Scientist: A lone phenylalanine sits among the alanines and lysines of this mostly helical site on type-4 uracil-DNA glycosylase. The target sequence is: MEENKKNKLNKLSKAIEACTNCSLCQNKIKSVVSRGSINAKIMLIGEAPGELENQVGQPFVGKSGQQLNKLLSKAGFNPEQDIYFCNVIKCRPVKNNKDRKPYKQEIEACIKFLNAQIEIIAPKIIILCGNTAKNIFRINKPMKTVHGTCINNGNIRLFPVYHPRASITDEVKLNDFKKIKNSEVNDEKATI

The starting minibinder, 64 residues long, is: QVFIEADWFDIDKTRALVSFFVKDKNGKLLRYLDFIIPAEDVSQPGEDVVITQSAIDWIKRQLQ

Predicted starting complex, target first:
Amino acid sequence: MEENKKNKLNKLSKAIEACTNCSLCQNKIKSVVSRGSINAKIMLIGEAPGELENQVGQPFVGKSGQQLNKLLSKAGFNPEQDIYFCNVIKCRPVKNNKDRKPYKQEIEACIKFLNAQIEIIAPKIIILCGNTAKNIFRINKPMKTVHGTCINNGNIRLFPVYHPRASITDEVKLNDFKKIKNSEVNDEKATI
Amino acid sequence: QVFIEADWFDIDKTRALVSFFVKDKNGKLLRYLDFIIPAEDVSQPGEDVVITQSAIDWIKRQLQ
Repeated sequence: MEENKKNKLNKLSKAIEACTNCSLCQNKIKSVVSRGSINAKIMLIGEAPGELENQVGQPFVGKSGQQLNKLLSKAGFNPEQDIYFCNVIKCRPVKNNKDRKPYKQEIEACIKFLNAQIEIIAPKIIILCGNTAKNIFRINKPMKTVHGTCINNGNIRLFPVYHPRASITDEVKLNDFKKIKNSEVNDEKATI
Repeated sequence: QVFIEADWFDIDKTRALVSFFVKDKNGKLLRYLDFIIPAEDVSQPGEDVVITQSAIDWIKRQLQ
């Protein structure tokens, strides 16, 4: 089982590295698949690689990612052990040498990889970081009304949160991660 | 002359992604293709799944 998971993730990484299913593959410097623990019960899904992520080959290593890791740590997580990090799309969306939101057709061409990551990792909690991640799970209410709340999706609990760069105070963002952390602790105490 | 390497994995409970890596004799990646098919068409007990020659031949026709 564990060896089969690692084998599937290796195959997925090779597919993502080789992928040319949309024009964003032309921006690829290094494959941006995942970071953190493949054994994590918490998956965090962001929007897309930025400039530094594309150069390093890991999600959430740029300014937004550094802020996110800091907030997670303040909330009591060990990000590298507790969380599997990935993005909705695997290649950097760029226009005029600047980051942009991914287009719908780019998401549609790439979403199969995220779906495979969810199936293989089998998380109990998914943190939906930003509107792009929230919207692919068809959570139609505005972020301001749903951030930090638990939304059940079968056996998976979804928690929408603001993007790290949103014009919202760090205290609000931190409190949302604290709610998620407390949800995890309470479940462990309730489980026999 | 090209060489085709194929892999597959489940993308959910009902669907599998089959990936084809088209390489030259030196192992250089020339082209990538993937397809979503029912998981039942590729799933088999054990570690290895043999992609049928019919599927390989179909993929070769798509690469022209």

How do they meet?

Colleague: Three binder strands and their loops lie against two helical stretches of the target, one around A15 and the other around that phenylalanine, F113. All structures and outcomes here are computed rather than measured, and may not reflect real binding.

Scientist: The starting design is our template. Its loop residue I11 rests on target A116. What is the expected effect of I11→N?

Colleague: It is expected to diminish binding sharply. No reliable binding arrangement emerges, perhaps because a small polar amide is a poor cover for alanine's methyl group.

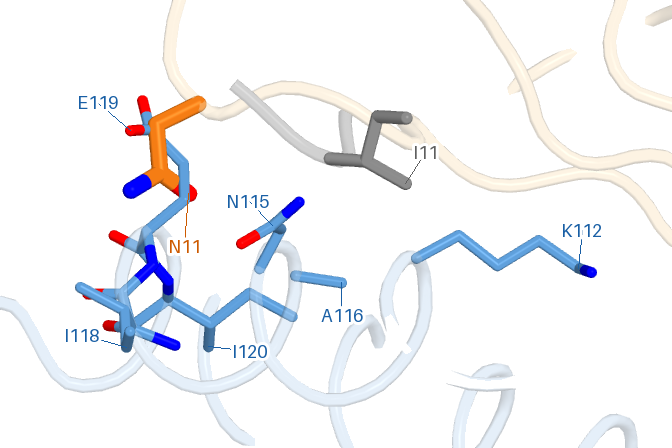
I11→N overlaid on the template's pose near target N115 and A116, with the old side chain gray, the new one orange and target residues blue. Throughout, dashed lines are the polar contacts of just the one model drawn; the text counts only contacts that most of the models share.

Scientist: Binder F21, on the second strand, lies across target K14, A15 and A18. Explain what F21→L does.

Colleague: It severely impairs predicted binding, and the binder's placement becomes uncertain. Small alanines leave a shallow surface that a broad ring probably covers better than leucine.

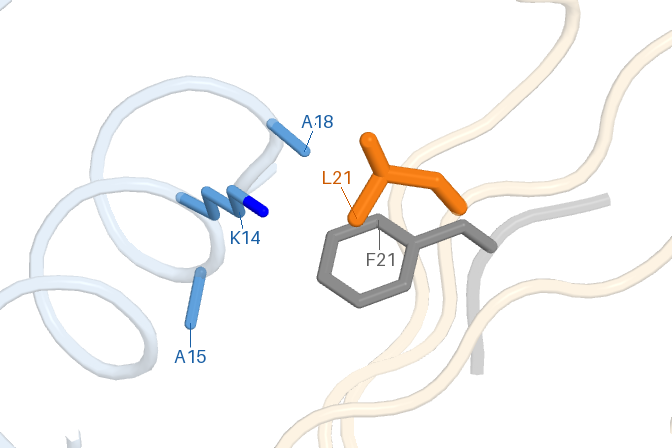
F21→L on the template's pose, beside target K14, A15 and A18.

Scientist: Back at the binder's contact with target A116, is I11→V tolerated without loss of affinity?

Colleague: No, much of the predicted affinity is lost, with no dependable pose. Valine is only one carbon smaller, which suggests that being hydrophobic is not enough here.

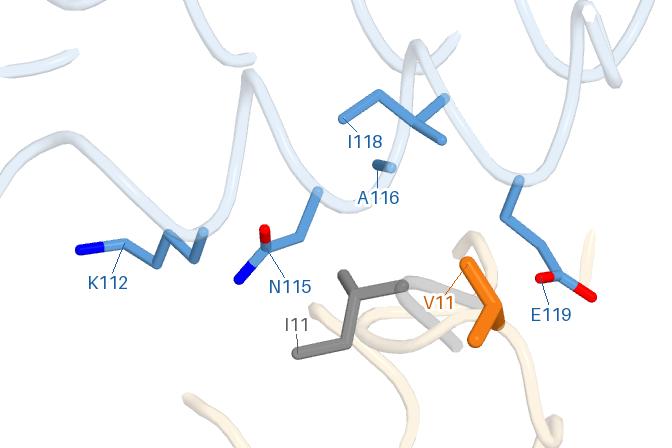
I11→V on the template's pose, near target N115, A116 and E119.

Scientist: Binder D12, in the same loop, only grazes target E119. What should I expect from D12→S?

Colleague: Enhanced binding is predicted, and this design becomes the template. S12 still just brushes E119, while binder D7 gains a salt bridge to target K11 and binder I36 loses contact with target K112. Removing a negative charge near a glutamate may ease repulsion.

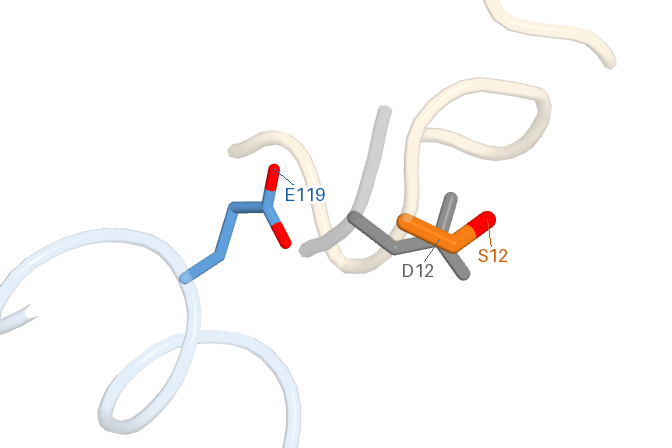
D12→S beside target E119.

Scientist: Binder D10, on the first strand, leans on target E119. What does D10→R do?

Colleague: It impairs modelled binding, so the template stays. R10 makes a backbone hydrogen bond with target K8, and binder W8, F9 and I11 gain contacts with target K11, K8 and E119, respectively. However, I11 leaves target N115, and binder L17 leaves target K112 and F113. Those losses may outweigh the gains in this template.

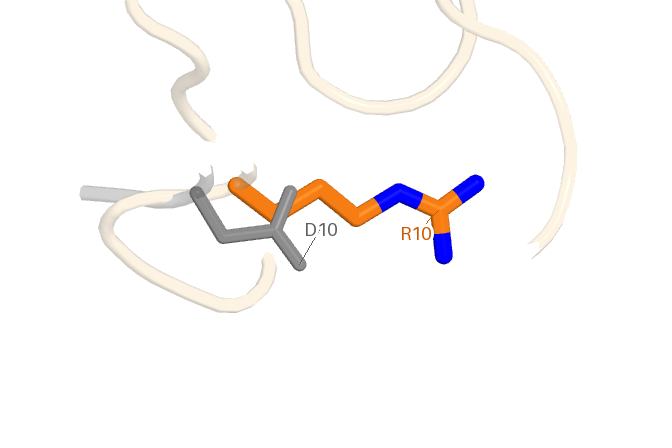
D10→R with the old binder laid onto the new pose and no target residue near enough to draw.

Scientist: Binder I11 now touches target N115 and A116. Does affinity survive I11→Y?

Colleague: Yes, predicted affinity is about unchanged, though the edit is not carried forward. Y11 lies against target K112 and N115 and hydrogen-bonds to the latter, while binder D10 gains a salt bridge with target K8. These may compensate for losing the A116 contact.

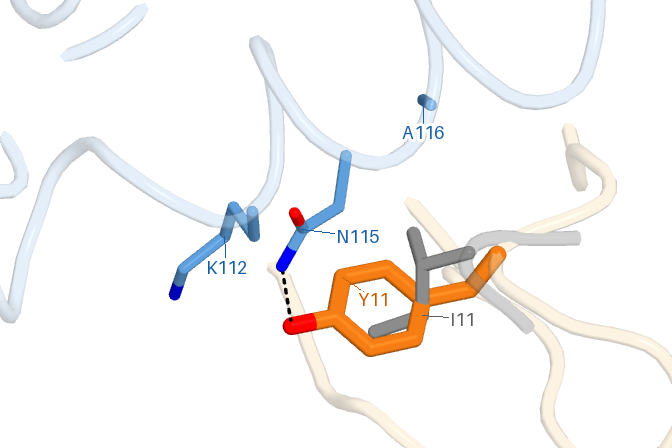
I11→Y with target K112, N115 and A116.

Scientist: What is expected of F21→A, where the binder's ring covers target K14, A15 and A18?

Colleague: Binding is expected to fall steeply. The binder has no convincing placement, as with leucine, and a methyl group presumably leaves even more of the patch bare.

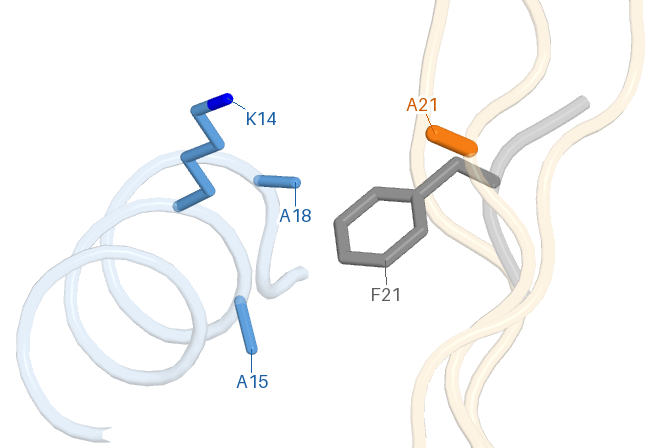
F21→A on the template's pose, facing target K14, A15 and A18.

Scientist: Binder L17, on the second strand, sits against target K112 and F113. Explain the effect of L17→D.

Colleague: It badly impairs predicted binding, leaving no trustworthy pose. Aspartate could in principle pair with lysine, but burying a charge against the phenylalanine ring probably costs too much.

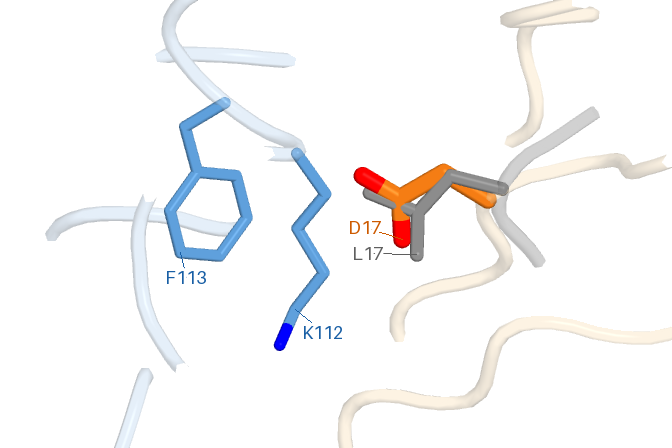
L17→D on the template's pose, next to target K112 and F113.

Scientist: Binder E47 is in a loop with no lasting target contact. Is E47→Y tolerated?

Colleague: No, computed affinity drops, so glutamate stays. Tyrosine makes no lasting contact either, and the interface contacts do not explain the loss.

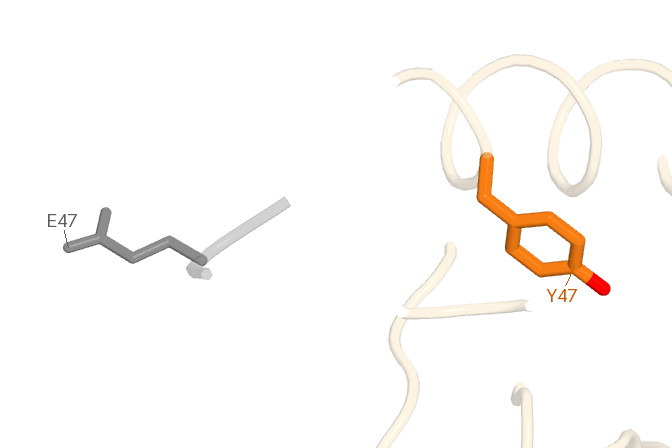
E47→Y with the old binder laid onto the new pose and no target residue within drawing range.

Scientist: Binder S19, on the second strand, scarcely reaches target A15. What is the expected effect of S19→V?

Colleague: It is expected to enhance binding, and the template takes it on alongside S12. V19 settles against A15. Valine suits a strand and likely offers alanine's methyl group a better partner than a hydroxyl does.

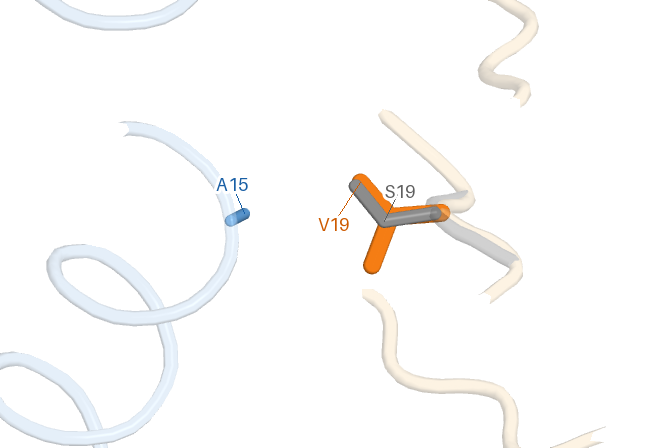
S19→V beside target A15.

Scientist: In this template, binder D10 lightly brushes target N115, A116 and E119. What does D10→R do here?

Colleague: It leaves predicted binding essentially unchanged and is not kept. R10 rests against E119, but the opposite charges bring no evident benefit. Since the same edit hurts the earlier template, its effect seems to depend on context.

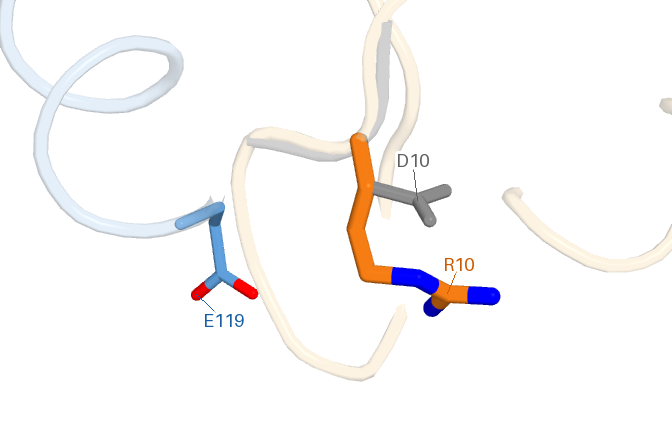
D10→R beside target E119.

Scientist: Binder D34, on the third strand, hydrogen-bonds to target N21 and lies against target K112, forming a salt bridge. Is D34→M tolerated?

Colleague: No, the predicted loss of affinity is large, and the pose becomes unreliable. Methionine can replace neither polar interaction, which suggests that they help hold the binder in place.

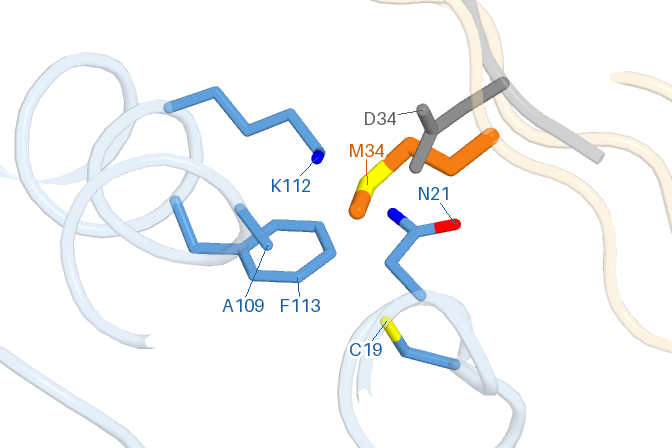
D34→M on the template's pose, near target N21, K112 and F113.

Scientist: What should I expect from L17→Y, at the binder's contact with target K112 and F113?

Colleague: Diminished binding is expected, so leucine stays. Y17 keeps both partners, while binder F9 gains contact with target A116 and binder I11 with K112. The contacts alone do not explain the decline, though the larger, more polar ring may fit less comfortably.

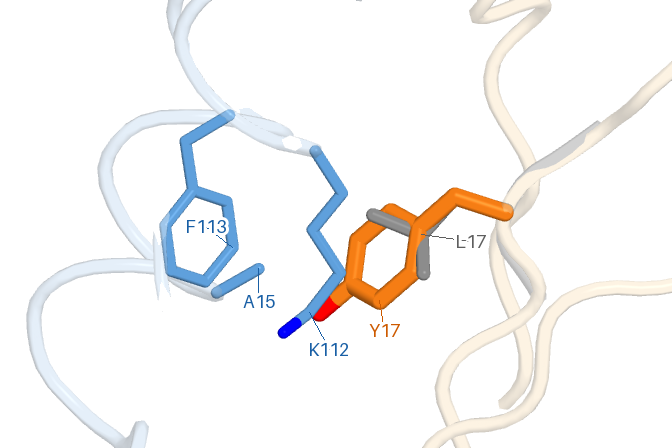
L17→Y with target A15, K112 and F113.

Scientist: Binder I51, in a loop, has no persistent contact with the target. Explain what I51→L does.

Colleague: It greatly enhances predicted binding and joins the template. L51 has no persistent contact either, so the interface offers no explanation. An effect on the binder's own packing is possible.

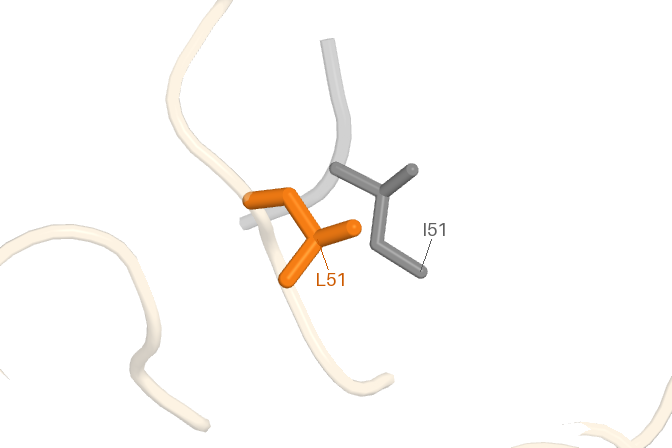
I51→L with the old binder laid onto the new pose and no target residue close enough to show.

Scientist: Binder Y32, on the third strand, spans target A15, A18 and C19. Is Y32→T tolerated without loss of affinity?

Colleague: No, modelled affinity falls a long way, and tyrosine stays. T32 reaches only A18, probably being too short to cover the rest of that largely nonpolar patch.

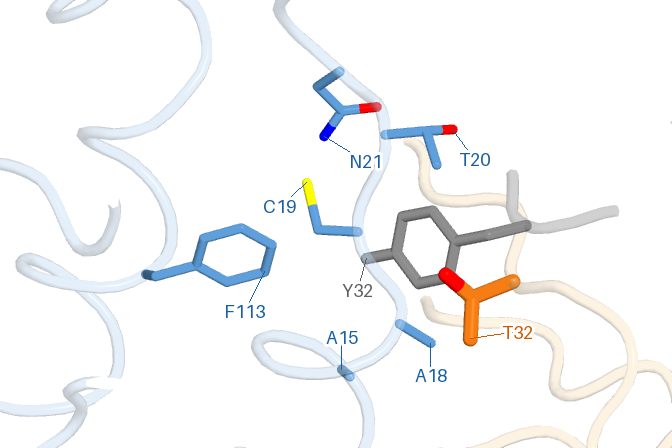
Y32→T with target A15, A18 and C19.

Scientist: What is the expected effect of I11→M, where the binder's isoleucine meets target N115 and A116?

Colleague: It is expected to diminish binding greatly, and the template is unchanged. No credible pose emerges. With valine and asparagine also faring badly, isoleucine's particular shape seems to matter, while tyrosine may get by through different contacts.

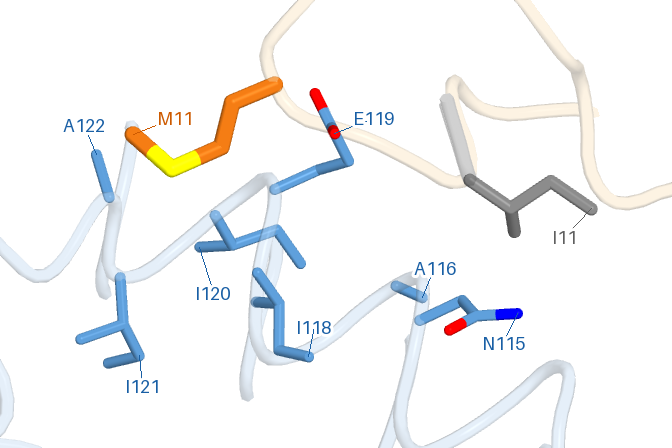
I11→M on the template's pose, near target N115, A116 and E119.

Scientist: Which design ranks highest overall?

Colleague: The one with D12→S + S19→V + I51→L, which is predicted to bind far better than the start, with a confidently modelled interface. Its sequence is: QVFIEADWFDISKTRALVVFFVKDKNGKLLRYLDFIIPAEDVSQPGEDVVLTQSAIDWIKRQLQ

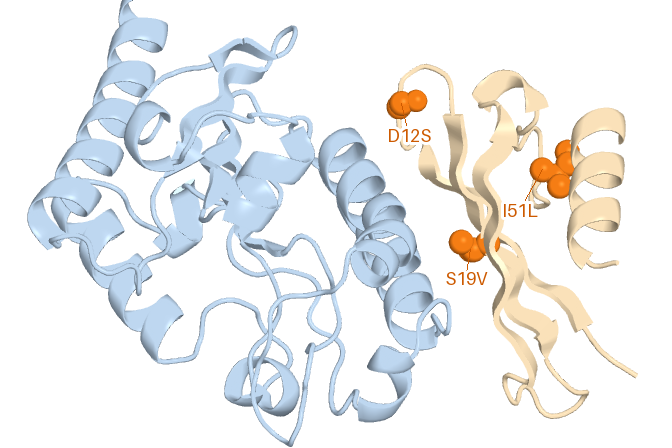
The whole final complex, with the target pale blue, the binder pale orange and the side chains from D12→S + S19→V + I51→L as orange spheres.

Scientist: What does this target want from a binder?

Colleague: The predictions favor broad nonpolar cover over target A15 and A18, supplied by the binder's aromatic F21 and Y32, with V19 and L29 alongside. On the other helix, they favor binder L17 against target K112 and F113, and binder I11 against target N115 and A116, with tyrosine an acceptable substitute for that isoleucine. Binder F9 covers target K8, K11 and L12, and binder I36 again meets K112, though no edit tests either.

For polar contacts, they favor binder D34, which links target N21 and K112. Binder D7 pairs with target K11, and binder W8 makes a backbone hydrogen bond with target K8. Serine is preferred to aspartate at binder position 12, and leucine to isoleucine at 51, away from the interface.

In the binder, the predictions argue against shrinking the rings at 21 and 32, putting aspartate or tyrosine at 17, or making 34 nonpolar. Arginine at 10 earns nothing, tyrosine at 47 is unfavorable, and even mild-looking swaps to valine or methionine at 11 are expected to be very costly.